Antibody mutations against a herpesvirus CD59 homolog

How can an antibody cover a surface that mixes charged lysines with aromatic rings and polar groups? Burying a charge costs it its water, while nonpolar surfaces need a close fit. This is the problem posed by the UPAR/Ly6 domain of the surface glycoprotein CD59 homolog from Saimiriine herpesvirus 2.

Target sequence: LQCYNCSHSTMQCTTSTSCTSNLDSCLIAKAGSGVYYRCWKFDDCSFKRISNQLSETQLKYHCCKKNLCNVNKGIENIKRTISDK

Starting antibody Fv: VH: QVQLVQSGAEVKKPGASVKVSCKAFGYTFTSEWIHWVRQAPGQGLEWVGWINLEVGETNYAQKFQGRVTMTRDTSISTAYMELSRLRSDDTAVYYCAREDFFSMSADIWGQGTMVTVSS VL: DIQMTQSPSSVSASVGDRVTIACRASESTNSFLNWYQQRPGKAPQLLIYATDSLESGVPSRFSGSGSGTDFTLTINSLQPEDFATYYCQQEHGFRFTFGGGTKLEIK

Predicted complex (target, then binder):
Amino acid sequence: LQCYNCSHSTMQCTTSTSCTSNLDSCLIAKAGSGVYYRCWKFDDCSFKRISNQLSETQLKYHCCKKNLCNVNKGIENIKRTISDK
Amino acid sequence: QVQLVQSGAEVKKPGASVKVSCKAFGYTFTSEWIHWVRQAPGQGLEWVGWINLEVGETNYAQKFQGRVTMTRDTSISTAYMELSRLRSDDTAVYYCAREDFFSMSADIWGQGTMVTVSS
Amino acid sequence: DIQMTQSPSSVSASVGDRVTIACRASESTNSFLNWYQQRPGKAPQLLIYATDSLESGVPSRFSGSGSGTDFTLTINSLQPEDFATYYCQQEHGFRFTFGGGTKLEIK
Repeated sequence: LQCYNCSHSTMQCTTSTSCTSNLDSCLIAKAGSGVYYRCWKFDDCSFKRISNQLSETQLKYHCCKKNLCNVNKGIENIKRTISDK
Repeated sequence: QVQLVQSGAEVKKPGASVKVSCKAFGYTFTSEWIHWVRQAPGQGLEWVGWINLEVGETNYAQKFQGRVTMTRDTSISTAYMELSRLRSDDTAVYYCAREDFFSMSADIWGQGTMVTVSS
Repeated sequence: DIQMTQSPSSVSASVGDRVTIACRASESTNSFLNWYQQRPGKAPQLLIYATDSLESGVPSRFSGSGSGTDFTLTINSLQPEDFATYYCQQEHGFRFTFGGGTKLEIK
């Protein structure tokens, strides 16, 4: 599985990685401090787990299981063909 | 199809409370936040607050702090907004709206619930 | 929080006209600007999200643009069904802020 994986950023992520076998999903999480792009364990795709691991008290998130599906569609220059919605 | 269906119109006297319901269809109820927005007759849209349906966390506009309570019942895919100590300037149509994660916008709106507060 | 100022507050125009509605945010944010259409007696409907992306089913005569603090909604060939009130909106700190609205009246 390939996911976008960036250091904590306020905008978009163009760096991808191949996830280790135990990380079966891609995460995108939007917080007041910026946007997170990670490989993620789908069983940990919940507010409590993500909030604790990212140290963010308020956030919105989405996990998906297709290559490079953790895109930030809300940014103009992120019109990619990969969509999990 | 994705939709939000709200409870019917209410007529209340000053000092009473009202509880408006918003039932979701066609999507995973807890996957998106619900916002409540009101509109007084002839006026613009006014944000009341949001609820994180997964955990029940809420955030209210300062104007409504202490008078509004937003809750949900995940077993019936229904969100609620209760407004207490009603006054005549609370007369408005109250909308629930789903915020879509990807667009960061209110992409689905309920039909609205008219709440009339009169003596 | 963010203040959203729409102008004009109302506009009268003829079918076929090009109409532009402005929205100004009190400060620049990383948030996108959304536009909603509200026909008389109806709930608001999403028209444009992320400043310039048309919601599904929205006619191509609608367009959005802008950045920073200044945003516009344009209707390029006004139709009778476009008689409505238009609202801009941003999310900042997970809180919604709406503009005051622009009422579009058909001459």

Every structure and effect here comes from computational prediction, and none is confirmed by experiment. H: and L: mark the antibody's heavy and light chains, each numbered sequentially, and target residues have no prefix. Each mutant is made from and compared with the template, the best design so far.

At the start, the target's K60 lies on a strand, surrounded by H:W33, H:E99, H:F101, L:E91 and L:F94. CDR-H2 meets F47, Q58 and Y61.

1. What happens to predicted affinity when H:W50N, H:E99D and H:M104D are introduced? Result: It rises, and this mutant becomes the template. In CDR-H3, H:M104 only rests against K30, whereas H:D104 forms salt bridges with K30 and K60. The shorter H:D99 keeps its bridge to K60. H:N50 gives up the tryptophan's packing against Q58, the pose shifts, and H:N59 gains a hydrogen bond to Q58. Better charge pairing is a plausible cause, though no mutation is tested alone.

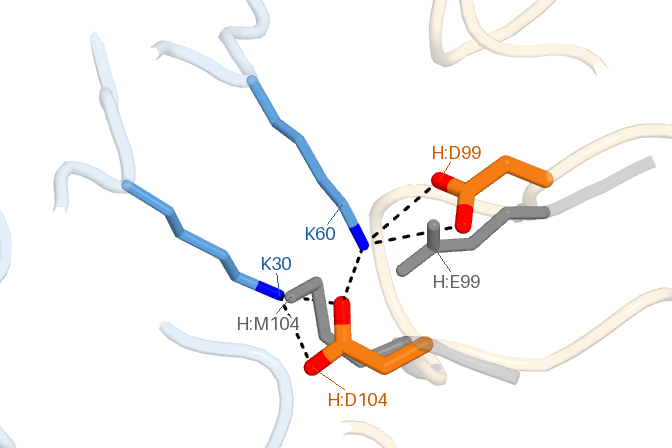
H:M104D and H:E99D are shown with K30 and K60, old side chains in gray, new ones in orange and target residues in blue. Each close-up shows one of several predicted models, with close polar atoms joined by dashes; the text goes by what most predictions agree on, which may be fewer bonds.

2. In which direction do H:D99T, H:F101D and L:F94N push predicted binding? Result: Steeply downward, so the template stays. H:D99 normally pairs with K60, H:F101 spreads across I28, K30, K60, Y61 and H62, and L:F94 in CDR-L3 covers A31 and Q58 through K60. The mutant cannot be placed reliably, but small polar groups probably make poor substitutes for those rings.

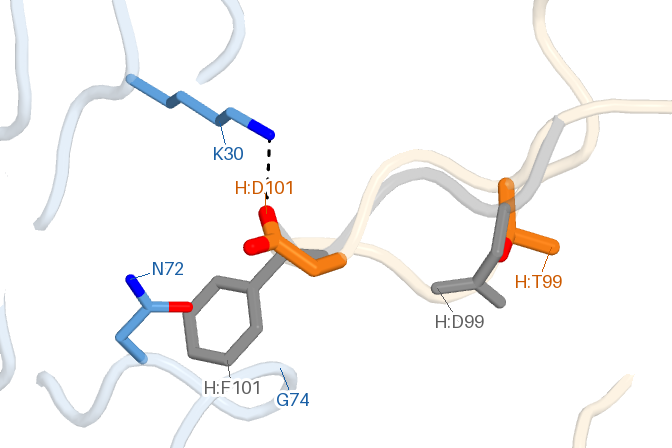
H:F101D and H:D99T appear with K30, N72 and G74, the template overlaid on the mutant's pose.

3. Is the interaction likely to be reinforced by H:N50W and H:V55A? Result: No, it is predicted to stay about as it is, and neither is kept. In CDR-H2, tryptophan again lies against Q58, whose hydrogen bond passes from H:N59 to H:E57. Alanine, though smaller than valine, still reaches F47. The mutations may each matter little, or they may cancel.

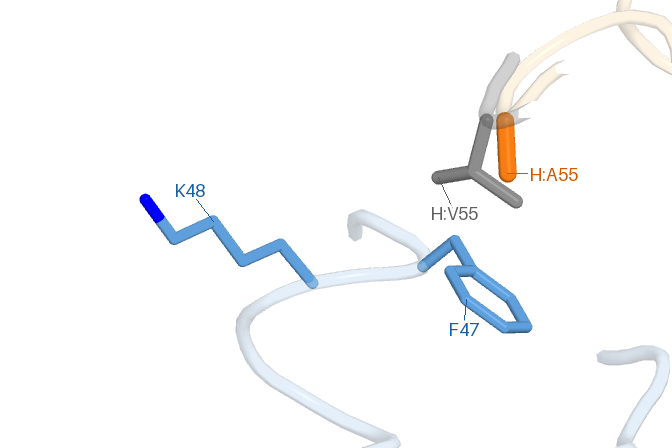
H:V55A is shown with F47 and K48.

4. Is modelled binding lower or higher after H:V55A and H:F102L? Result: Far lower, and both are dropped. H:A55 still touches F47, but CDR-H3 position H:102 trades H62 and N77 for I78, T81 and I82. Since mutant 3 tolerates the alanine, losing the ring is the likelier cause, although the tryptophan there could mask a cost.

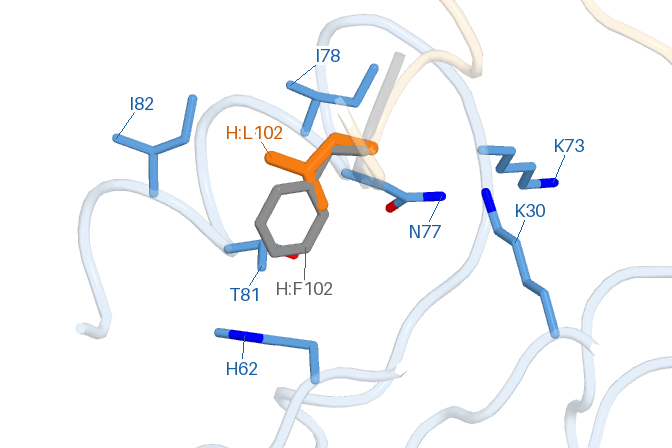
H:F102L is shown with target residues including H62, N77, I78, T81 and I82.

5. Is there any binding benefit from H:V55R and L:E91W? Result: No predicted benefit and no harm, so the template stands. Arginine keeps valine's contact with F47, and tryptophan in CDR-L3 leans on K60, which the glutamate only grazes in this template. As the pose shifts, H:E57 engages Q58 and H:E54 loses its packing against F47, so gains may offset losses.

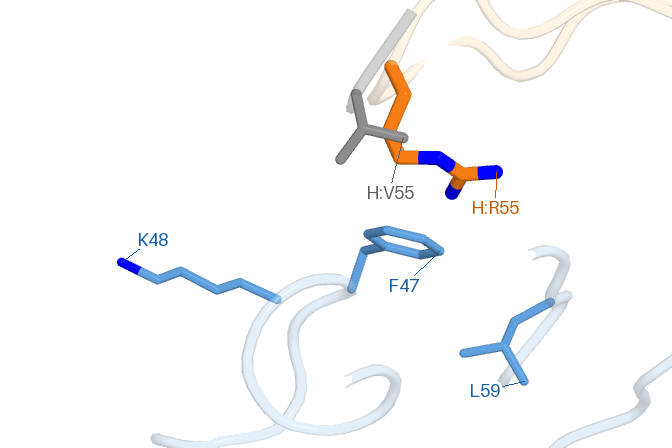
H:V55R appears with F47, K48 and L59.

6. What happens to computed affinity with H:F101I, L:S53I and L:F94I? Result: It falls, and the template is retained. H:I101 keeps the backbone hydrogen bond to K30 but no longer reaches I28, while L:I94 loses A31 and K60. In CDR-L2, L:I53 meets G74 and N77, where serine only brushes I78. Neither this nor a new salt bridge from H:D100 to K73 compensates, suggesting that flat rings cover the strands better than branched chains.

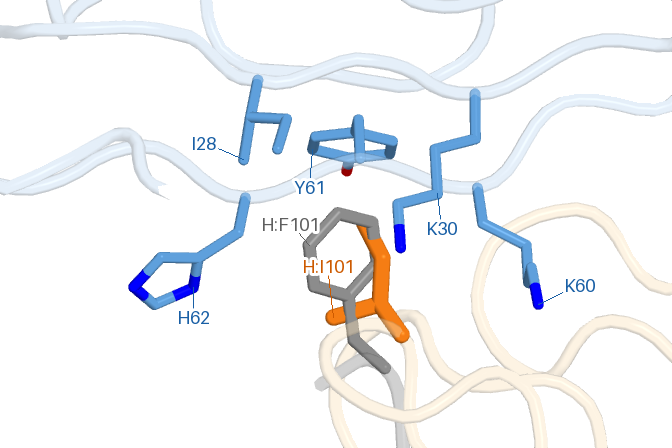
H:F101I is shown with I28, K30, K60, Y61 and H62.

7. Which way do H:S31Q and H:F102Y move predicted binding? Result: It stays about level, and neither is adopted. In CDR-H1, glutamine reaches Y61 and hydrogen-bonds to it, where serine has no lasting contact. H:Y102 exchanges H62 and N77 for N72 and K73, and its backbone bonds to K30. The new hydrogen bonds may merely repay the cost of displacing water.

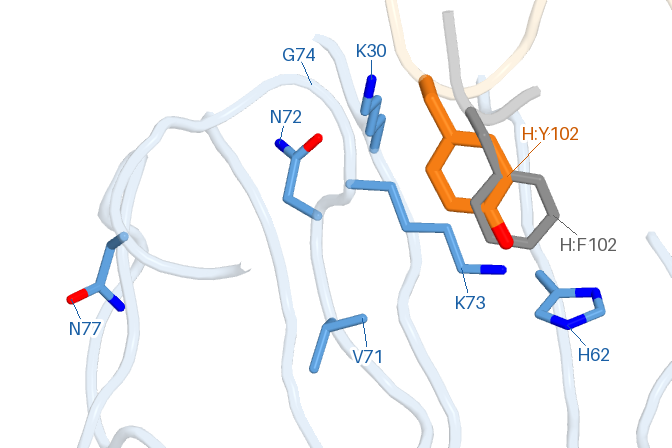
H:F102Y appears with target residues including K30, H62, N72, K73 and N77.

8. Are H:N50W and H:S103T likely to reinforce the interaction? Result: Yes, it is predicted to strengthen, and both enter the template. H:W50 regains Q58, while neither serine nor threonine at H:103 steadily touches the target. H:N59 loses its hydrogen bond to Q58, but L:S53 gains one to N77 and L:F94 reaches K30. Covering Q58 with a ring may help, yet the same contact brings no net gain in mutant 3, so credit remains uncertain.

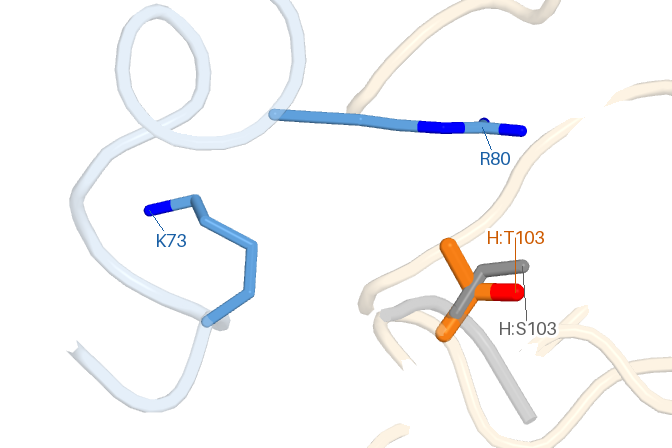
H:S103T is shown with K73 and R80.

9. Is expected binding lower or higher after H:T58S and H:D100Y? Result: Slightly higher, and both are carried forward. These positions, in CDR-H2 and CDR-H3, make no stable target contact before or after. Elsewhere, L:E91 forms a salt bridge with K60 and L:F32 leaves G74, so the small gain may be indirect.

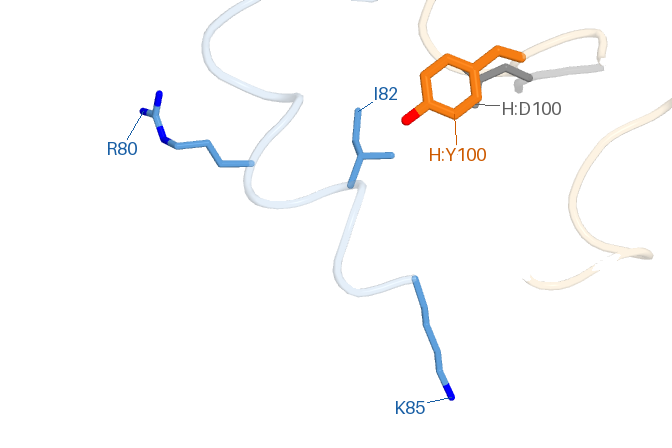
H:D100Y appears with R80, I82 and K85.

10. Does any binding benefit come from H:F102V and L:F32L? Result: None. The pair is a large predicted liability and is discarded. In the template, H:F102 lies against H62, and L:F32 in CDR-L1 against K73. The mutant has no dependable docking arrangement. Together with mutants 4 and 7, this suggests that H:102 prefers a ring, though the light-chain mutation may also contribute.

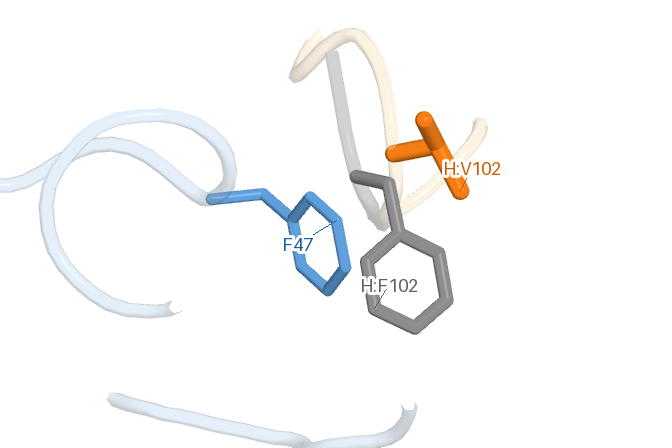
H:F102V is shown with F47, the template overlaid on the mutant's pose.

11. What becomes of predicted affinity with H:N52I, H:D104Q and L:F32D? Result: It falls sharply, leaving the template in place. H:N52 only skims F47 and L59, but neutral glutamine cannot reproduce the salt bridges of H:D104 to K30 and K60. L:F32D offers K73 an acid in place of a ring, without rescuing the mutant. The new pose is too uncertain to apportion blame.

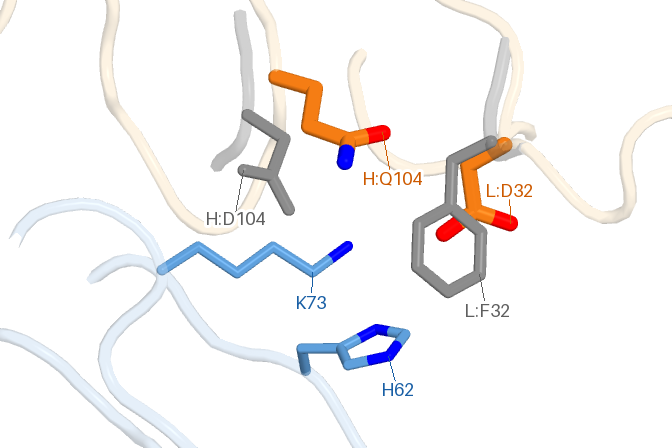
H:D104Q and L:F32D appear with H62 and K73, the template overlaid on the mutant's pose.

12. In which direction do H:L53P and H:E57L push modelled binding? Result: Essentially nowhere, so the template is unchanged. In CDR-H2, H:53 has no steady contact either way, while H:L57 settles against F47, which glutamate hardly reaches. Contacts appear at R80 and D84, but L:F94 loses K30 and L59, perhaps an even trade.

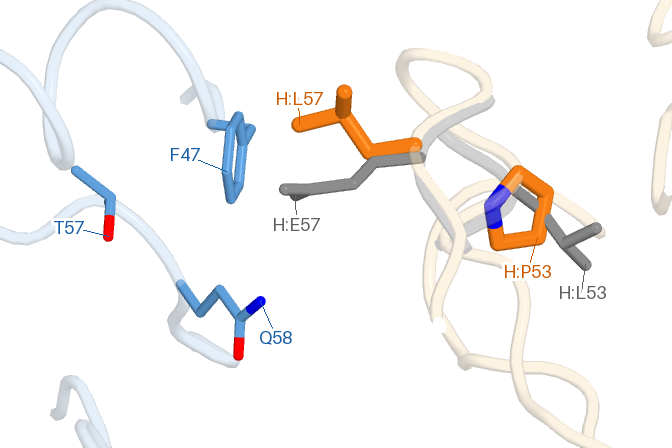
H:E57L and H:L53P are shown with F47, T57 and Q58.

13. Is the interaction likely to be reinforced by H:E54T and H:D104W? Result: No, it is predicted to be badly undermined, and neither is kept. H:E54 in CDR-H2 hydrogen-bonds to Y61 and the backbone of F47, a reach that threonine may lack. Tryptophan replaces the acid pairing with K30 and K60 with uncharged bulk. Either could be responsible, and no trustworthy pose emerges.

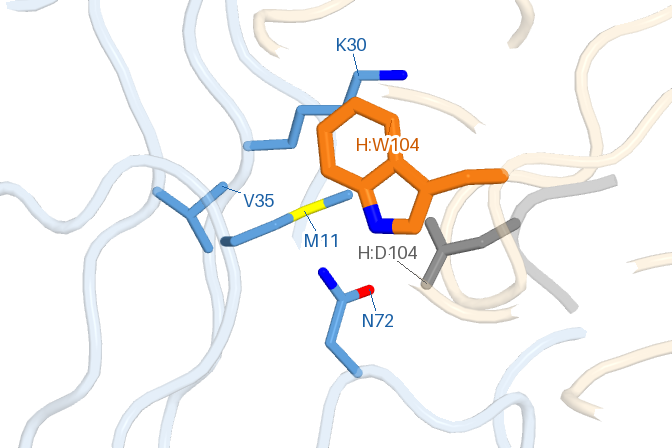
H:D104W appears with M11, K30, V35 and N72, the template overlaid on the mutant's pose.

14. Is predicted binding lower or higher after L:Y49L and L:E91T? Result: Much lower, so the template remains. Framework residue L:Y49 only grazes K79, whereas L:E91 bridges to K60. Mutant 5 tolerates tryptophan at L:91, so charge alone is a doubtful explanation. Threonine may be too short, or the tyrosine may support nearby loops, but the mutant's placement is too unsure to tell.

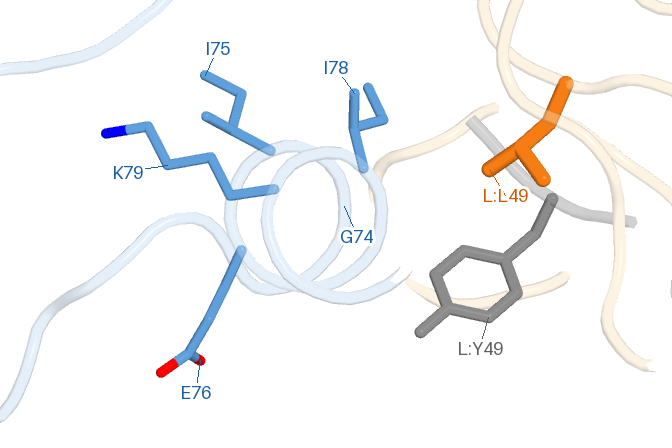
L:Y49L is shown with G74, I75, E76, I78 and K79.

The best design overall is mutant 9, which differs from the start by H:T58S, H:E99D, H:D100Y, H:S103T and H:M104D. Its predicted binding is far better than the start's, and its interface is modelled with moderate confidence.

Final sequence: VH: QVQLVQSGAEVKKPGASVKVSCKAFGYTFTSEWIHWVRQAPGQGLEWVGWINLEVGESNYAQKFQGRVTMTRDTSISTAYMELSRLRSDDTAVYYCARDYFFTDSADIWGQGTMVTVSS VL: DIQMTQSPSSVSASVGDRVTIACRASESTNSFLNWYQQRPGKAPQLLIYATDSLESGVPSRFSGSGSGTDFTLTINSLQPEDFATYYCQQEHGFRFTFGGGTKLEIK

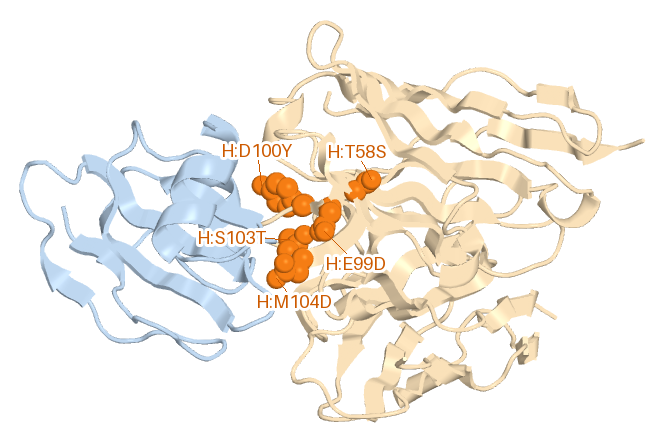
The final complex has the target in pale blue and the antibody in pale orange, with side chains that differ from the start as orange spheres.

What does this target want from a binder? The predictions favor acids facing K30 and K60, with aspartates at H:99 and H:104, and a side chain at L:91 long enough to reach K60. Around these they favor aromatic cover: H:F101 and L:F94 across the strands, a ring at H:102, and probably H:W50 on Q58 and L:F32 on K73. The best model also keeps H:W33, which is never varied, against K60, and H:E54 bonded to F47 and Y61. Positions H:31, H:53 and H:57 appear more permissive. Since the mutations always come in groups, these assignments are inferences, but the predictions disfavor removing the acid at H:104 or exchanging the interface phenylalanines for aliphatic or small polar side chains.